A phenylalanine juts from a helix near the C-terminus of the target, an ArsR family transcription regulator from Bacillales. It sits in a largely hydrophobic stretch, with glutamates toward one end and lysines toward the other, and this is the surface the nanobody binder faces.

Target sequence: MQDIFKAMADPTRREIISILIQQDLTVKEINKRINIPDSTLSHHLEILYRSGLVSKRRSGTFILYSASLSVLEEFIAFISLKFTKT

Starting nanobody: QVQLVESGGGLVQAGGSLRLSCAASGSDVSENSFGWYRQAPGKQRELVAAILRLGYLYYADSVKGRFTISRDNAKNTVYLQMNSLKPGDTAVYYCNLVSVAGLGVEQYWGQGTQVTVSS

Predicted structure:
Amino acid sequence: MQDIFKAMADPTRREIISILIQQDLTVKEINKRINIPDSTLSHHLEILYRSGLVSKRRSGTFILYSASLSVLEEFIAFISLKFTKT
Amino acid sequence: QVQLVESGGGLVQAGGSLRLSCAASGSDVSENSFGWYRQAPGKQRELVAAILRLGYLYYADSVKGRFTISRDNAKNTVYLQMNSLKPGDTAVYYCNLVSVAGLGVEQYWGQGTQVTVSS
Repeated sequence: MQDIFKAMADPTRREIISILIQQDLTVKEINKRINIPDSTLSHHLEILYRSGLVSKRRSGTFILYSASLSVLEEFIAFISLKFTKT
Repeated sequence: QVQLVESGGGLVQAGGSLRLSCAASGSDVSENSFGWYRQAPGKQRELVAAILRLGYLYYADSVKGRFTISRDNAKNTVYLQMNSLKPGDTAVYYCNLVSVAGLGVEQYWGQGTQVTVSS
């Protein structure tokens, strides 16, 4: 869970998740929207991948990234359990 | 209608063990996240353990290494195994089910079961 919180703390990573919720994208397509150095984007995608908030799959010669809705739902469930008024 | 019924509470000596059960009906435990809370007299209800739908486990620092949350999908039941009990564990224990669907979050509570740990 801590890795998910750390991944969500960065505004660029939140924007990447927001984009990927709408559509699966390649790194090039993500960077058309975010427009940051390639090494910086690669670093953000690695953090998101290690947290489970994004997944990736091969499509032909390139890699498609997607947001993990199930991991987002886990995050929401944890917040609901931890911070609910009792 | 989702319903939760806790059981397994009682009086136990310090150092003893109890297993609490949270029997669910109207929803599958495999499709939901669960928390065990406790409330001592005059204190706020606190989360002590959680098991999320995909298997993530949470424990409060005060119970780590002593309490274990688990579920049995066949019996549609969530458990709290409480070992090495201390007088400070005395409380009413409540089960909570969290369902996440789209933008909505629904929570359901049981009636609670009393645990009393004597010195």

Every structure and binding outcome described here comes from computational prediction, not from measurement. Residues are numbered sequentially along each chain, not by an antibody scheme.

At the start, the binder's CDR2 loop surrounds that phenylalanine, target F78, with L52, Y56 and Y58. Its framework residues Y37 and L47 rest on target L81, while V98 and V100 of CDR3 lie along the helix around target A77. Each new design adds mutations to the best design so far and is compared with it.

The first design carries G35L/V98P, and its complex is predicted to form far less readily. Binder G35, in CDR1, only grazes target L81, whereas binder V98 lies against target A77, S80 and L81. The variant cannot be placed reliably on the target, so its contacts are unknown. Leucine may crowd the glycine's site, or proline may distort CDR3. The starting design is retained.

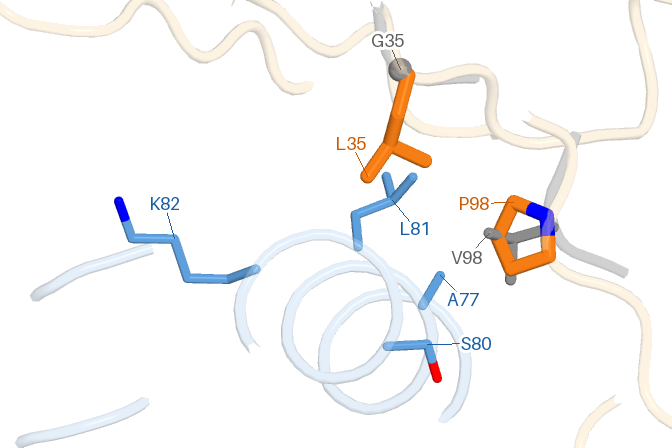
G35L/V98P laid onto the earlier design's pose, with old side chains gray, new ones orange, and target A77, S80, L81 and K82 blue. These views use one predicted model apiece and draw its polar contacts as dashes; the description keeps to bonds found in a majority of the models.

The R53I/L54W variant is predicted to be a weaker binder than the starting design. In CDR2, R53 forms a salt bridge with target E73 and a backbone hydrogen bond to target E74, and isoleucine keeps neither. Tryptophan merely reproduces the leucine's contacts with target S70 and E74. Losing a positive charge beside these glutamates is a plausible cost, though the mutations are not tested separately.

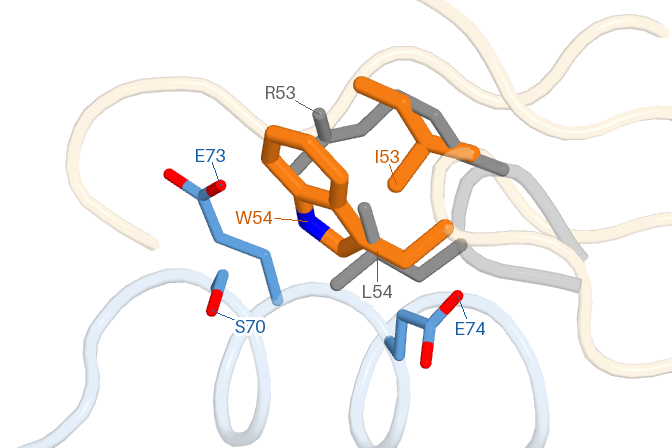
R53I/L54W beside target S70, E73 and E74.

The predicted consequence of A50L/Y56I, also in CDR2, is weakened binding. Binder A50 scarcely reaches target L81, and leucine extends to meet both L81 and F78. Isoleucine at 56, however, gives up the tyrosine's packing against target M1 and F78, and binder L47 and L54 lose contacts as well. These losses may outweigh whatever the leucine adds, and neither mutation is kept.

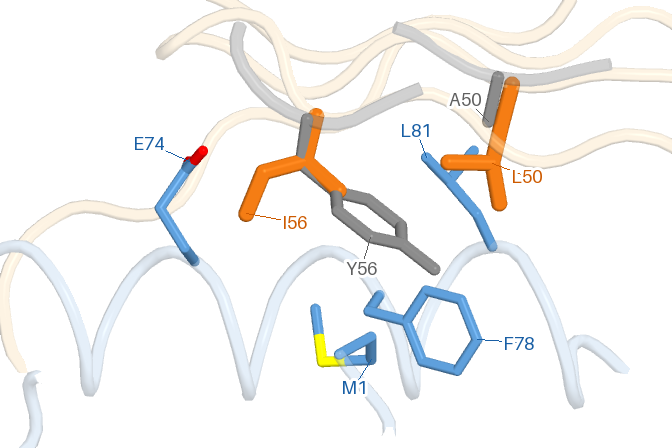
A50L/Y56I with target M1, E74, F78 and L81.

With L54G/G104I, the modelled complex forms more readily. Glycine sheds the leucine's packing on target S70 and E74 but keeps the backbone hydrogen bond to E74. Binder position 104, in CDR3, makes no lasting contact before or after. Nearby, binder G102 gains a backbone hydrogen bond to target E73 and binder L103 reaches target L69, although binder R53 and Q107 lose some hydrogen bonding. The loops may be settling differently in response to either mutation. Both are carried forward.

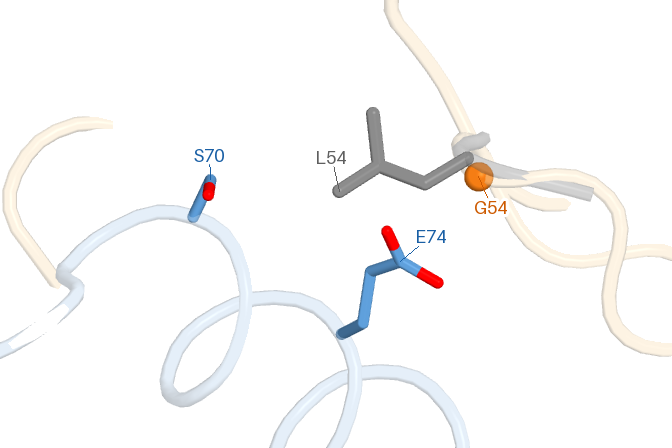
L54G next to target S70 and E74.

The L103F/Q107D variant is a stronger predicted binder than the best design so far. In CDR3, phenylalanine covers target L69, L72 and I76 as leucine does, and also meets E73. Binder position 107 trades a hydrogen bond to target T84 for a salt bridge with target K85. Binder Y37 and N96 now pack against that lysine and R45 bonds to its backbone, replacing contacts with target T84 and T86. The aspartate appears to hold the target's tail in a new position. This becomes the best design so far.

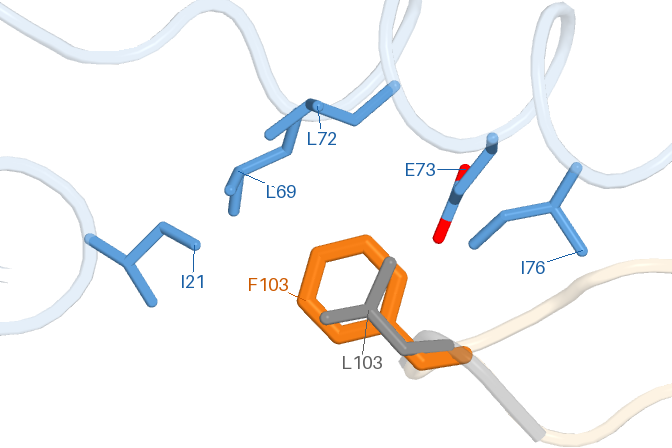
L103F among target I21, L69, L72, E73 and I76.

Y58F/A101G leaves predicted binding about the same. Without its hydroxyl, binder residue 58 loses a hydrogen bond to target K82 but still lies against F78 and K82. In CDR3, residue 101 only brushes target E73 as either alanine or glycine. The hydrogen bond therefore seems to contribute little, and the mutations are not adopted.

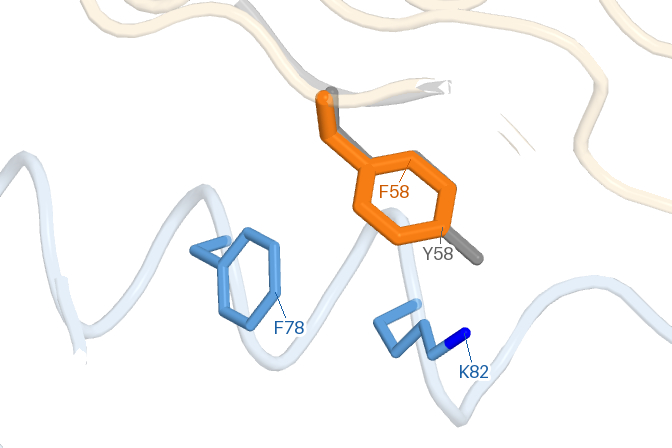
Y58F beside target F78 and K82.

Upon Y58F/F103L, the complex is expected to form about as readily as before. The hydrogen bond to target K82 disappears again, and leucine at binder position 103 retains only target L69 from the patch the phenylalanine covers. That this reversal costs so little suggests, without proving, that Q107D supplies much of the earlier gain. The best design so far keeps Y58 and F103.

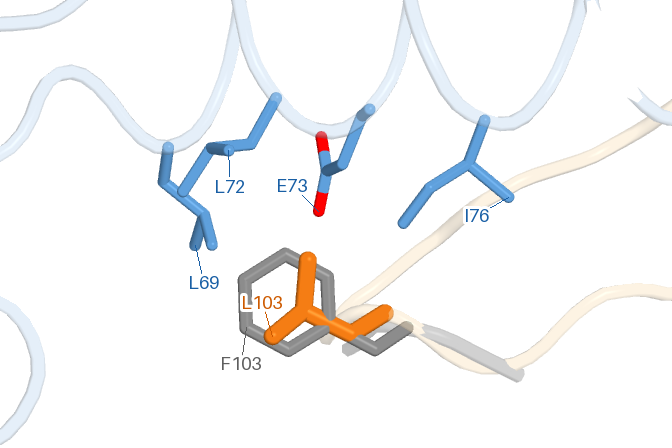
F103L with target L69, L72, E73 and I76.

The Y58Q/D107P variant is computed to be a far weaker binder. Glutamine still touches target F78 but lets go of K82. Proline has no charge to offer target K85 and makes no stable contact, and binder Y37, R45 and N96 release that lysine too, while the older contacts with target T86 return. The undoing of this network probably matters, though the glutamine may share the blame.

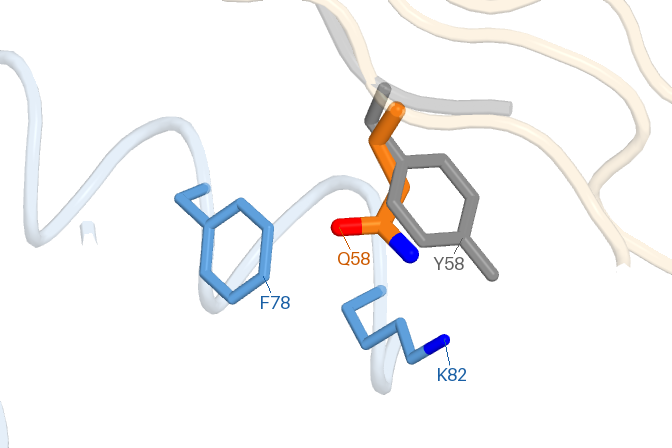
Y58Q near target F78 and K82.

For L52I/R53I, the modelled result is weakened binding. Isoleucine at binder position 52 keeps the contacts with target E74 and F78 and adds A77. At 53, it leans on target E74 but forfeits the arginine's salt bridge with E73 and hydrogen bond to the S70 backbone. Binder G54 also loses its bond to target E74. Both designs containing R53I have fared worse, consistent with this acidic region preferring a positive partner.

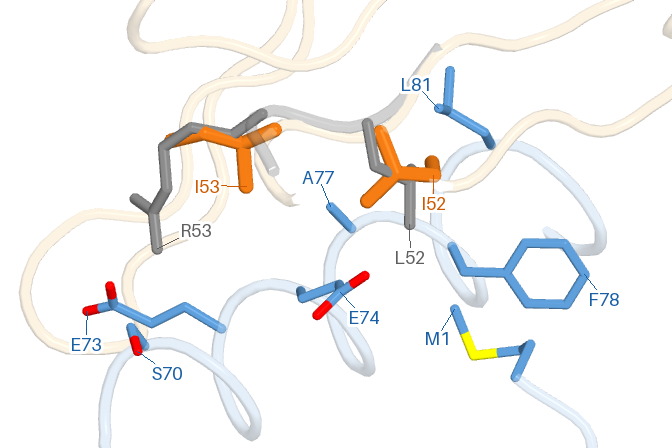
L52I/R53I facing target S70, E73, E74, A77 and F78.

Upon N96Q/V98Y in CDR3, the complex is predicted to form far less readily. Beforehand, binder N96 packs against and hydrogen-bonds to target K85, and binder V98 fits against target A77 and L81. Afterward, no dependable binding arrangement emerges. Tyrosine may be too large to sit so close to the helix, but the longer glutamine could also disturb the lysine's surroundings.

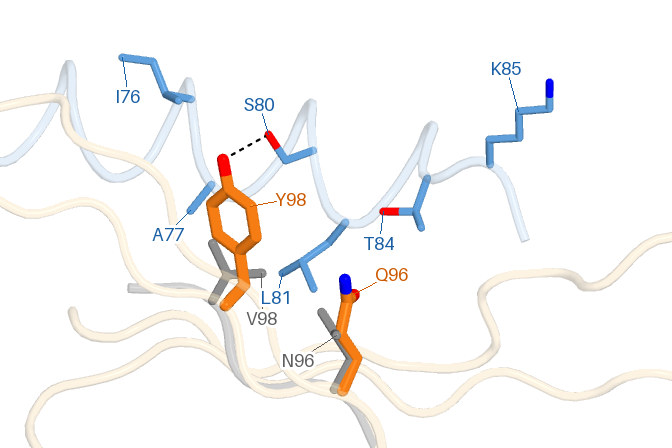
N96Q/V98Y with target A77, S80, L81, T84 and K85.

The F103W/D107Y variant is expected to bind far more weakly than the best design so far. Tryptophan stays on target L72 and I76 but leaves L69 and E73. Tyrosine settles against target S80 and abandons K85, which again slips from binder Y37, R45 and N96. The resemblance to the D107P design points to the missing aspartate as the likelier cause.

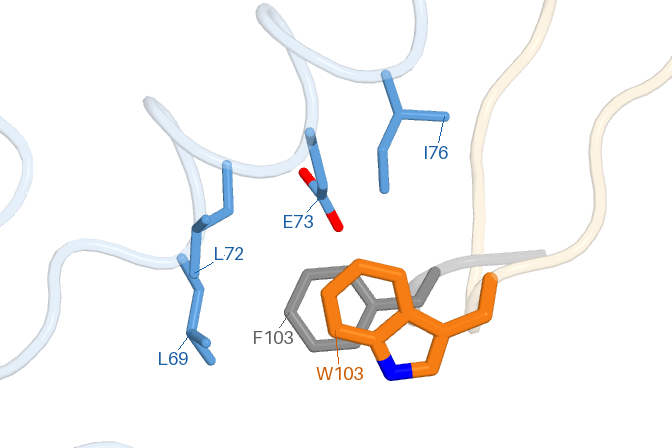
F103W beside target L69, L72, E73 and I76.

The computed consequence of S33L/Y56W is greatly weakened binding. In CDR1, leucine turns the serine's glancing approach to target A77 and L81 into closer packing. Tryptophan keeps target M1 but loses F78, and binder V100 comes off target I76, although binder R53 draws closer to target E74. Added bulk at either mutated site may displace contacts worth more than those it creates.

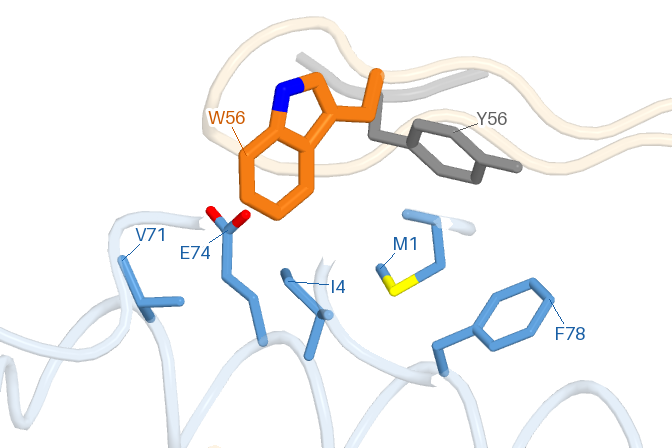
Y56W among target M1, I4, V71, E74 and F78.

With L52F/Y58F, the modelled complex forms less readily. Phenylalanine at binder position 52 adds target A77 and L81 to the leucine's contacts with E74 and F78. Binder residue 58, meanwhile, loses target F78 and its hydrogen bond, and only rests against target K82. Since Y58F is tolerated in earlier designs, the larger ring at 52 is the more probable problem, perhaps by crowding the space around target F78.

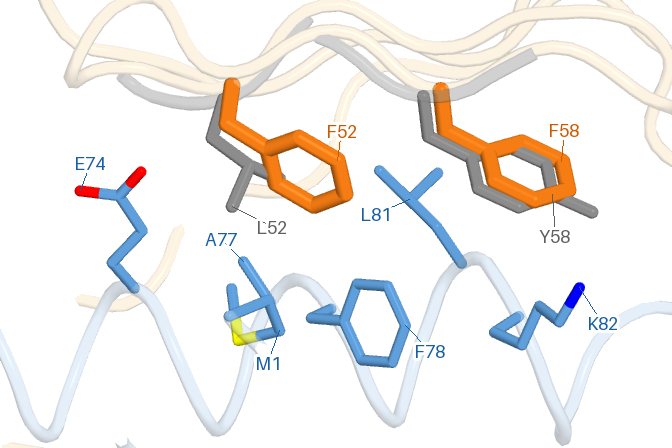
L52F/Y58F with target E74, A77, F78, L81 and K82.

The F103W/V105L variant is essentially no different from the best design so far in predicted binding. Tryptophan here covers target L69, L72 and I76, missing only E73, and CDR3 residue 105 skims target I76 and S80 as either valine or leucine. The hydrophobic patch seems able to accept a larger ring, which strengthens the case against D107Y in the earlier pairing. Neither mutation is carried forward.

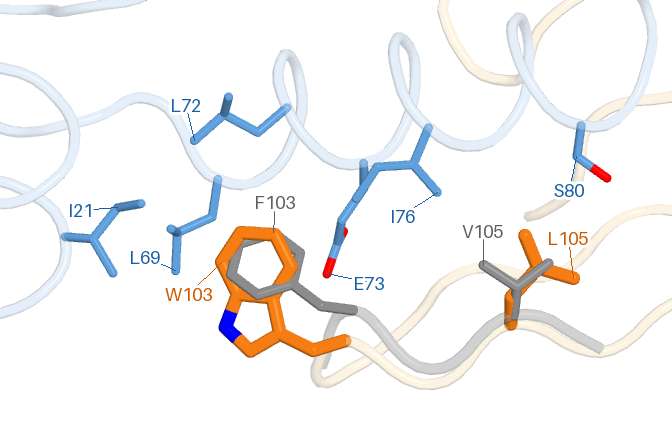
F103W/V105L near target I21, L69, L72, I76 and S80.

The predicted consequence of A50L/Y58D is strengthened binding. Leucine again reaches target F78 and L81, where alanine falls short. Aspartate gives up the tyrosine's packing but replaces its hydrogen bond to target K82 with a salt bridge. Binder L52, R53 and V98 also gain packing, on target A77, E74 and S80 respectively. A50L fares differently here than with Y56I, perhaps because binder Y56 remains on target F78 while the leucine makes up for the ring lost at 58. The pair joins the best design so far.

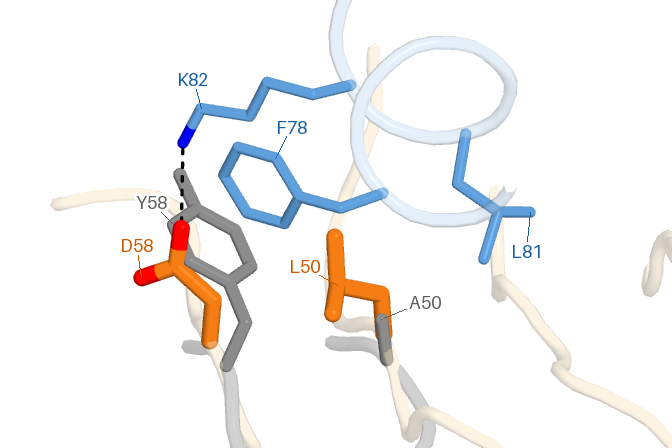
A50L/Y58D beside target F78, L81 and K82.

Upon Y56M/D107W, the complex is computed to form less readily. Methionine preserves the tyrosine's contacts with target M1 and F78. Tryptophan moves to target S80, the salt bridge with target K85 is gone, and binder Y37 and R45 lose their hold on that lysine. As in the other designs that remove D107, the lost charge pair is the most natural explanation.

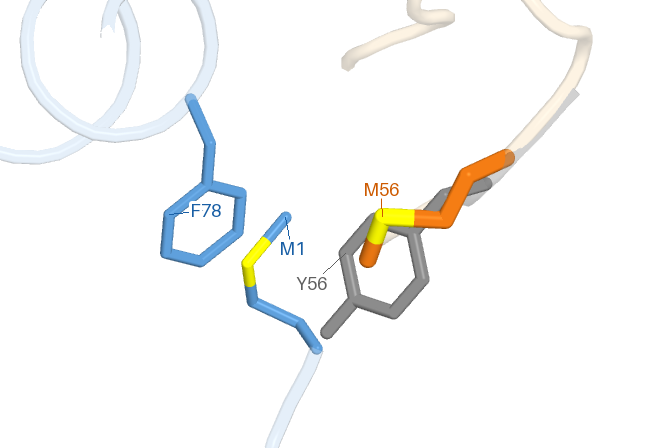
Y56M with target M1 and F78.

The F34I/L52N variant is a far weaker predicted binder than the best design so far. Binder F34, in CDR1, has only marginal contact with target L81, whereas binder L52 lies across target E74, A77 and F78. The variant's position on the target is too uncertain to yield contacts. A polar asparagine may suit the leucine's site poorly, or replacing F34 may unsettle the nanobody's own packing.

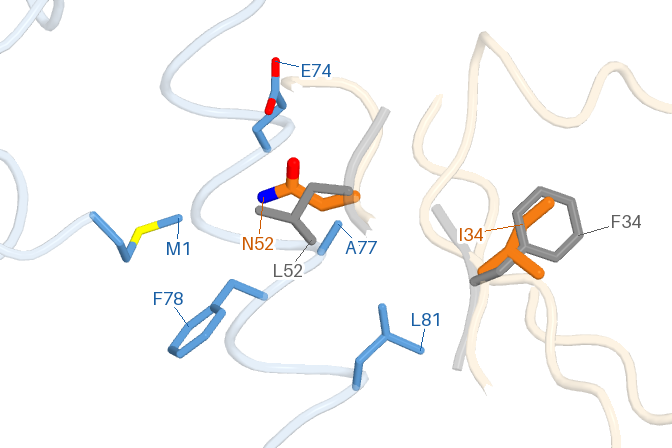
F34I/L52N laid onto the earlier design's pose, with target M1, E74, A77, F78 and L81.

For S33M/F103R, the expected result is weakened binding. Methionine packs against target A77, which serine hardly reaches. Arginine makes no sustained contact, vacating the phenylalanine's place on target L69, L72, E73 and I76, and binder G102 loses its backbone bond to target E73. Leucine and tryptophan can both be tolerated at 103, so the trouble may be a charge facing a mostly nonpolar patch. These mutations are set aside.

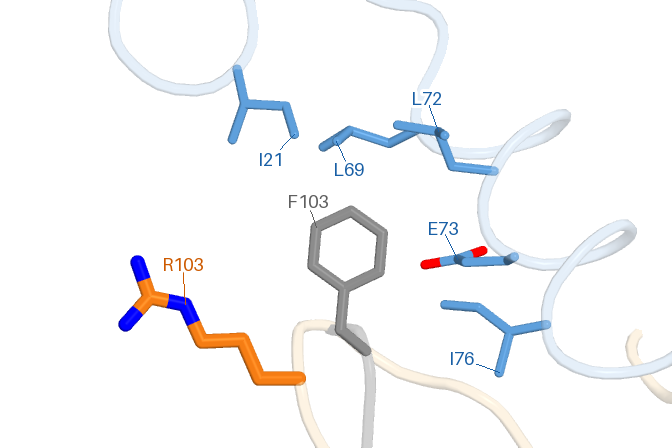
F103R with target I21, L69, L72, E73 and I76.

The best design overall carries A50L/L54G/Y58D/L103F/G104I/Q107D. It is predicted to bind far better than the starting nanobody, and its interface is modelled with confidence.

Final sequence: QVQLVESGGGLVQAGGSLRLSCAASGSDVSENSFGWYRQAPGKQRELVALILRGGYLDYADSVKGRFTISRDNAKNTVYLQMNSLKPGDTAVYYCNLVSVAGFIVEDYWGQGTQVTVSS

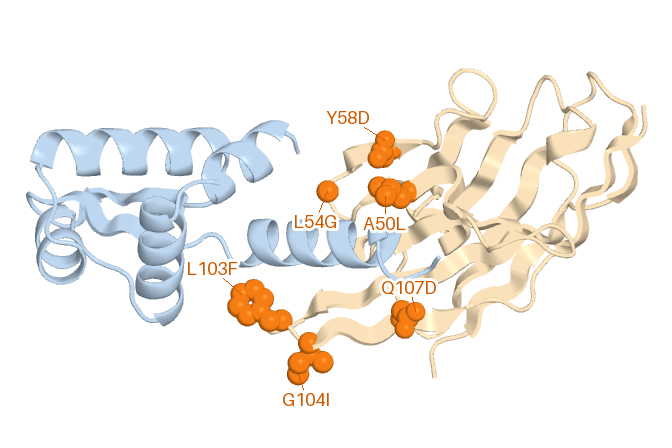
The whole final complex, with the target pale blue, the binder pale orange, and side chains that differ from the start as orange spheres.

For this target, the predictions favor a closely fitted hydrophobic center flanked by complementary charges. At the center, target A77, F78 and L81 are best served by moderately sized aliphatic side chains, binder L50, L52 and V98, bordered by Y37 and Y56. Farther along the helix, binder V100 and a large nonpolar residue at 103 cover the patch formed by target L69, L72 and I76. Phenylalanine, leucine and tryptophan all appear acceptable at 103, while position 54 can bond to target E74 with its backbone alone.

On the flanks, the favored pairs are binder R53 with target E73, binder D58 with target K82 (tested only together with L50), and binder D107 with target K85. The last has the most consistent support, since neighboring contacts with that lysine come and go with the aspartate.

Although the mutations all come in pairs, the predictions argue against removing the charges at binder positions 53 and 107, placing arginine at 103, pulling residue 56 off target F78, or putting rings or polar side chains at 52 and 98. They favor side chains that match the space and charge of their site over ones that simply touch more of the target.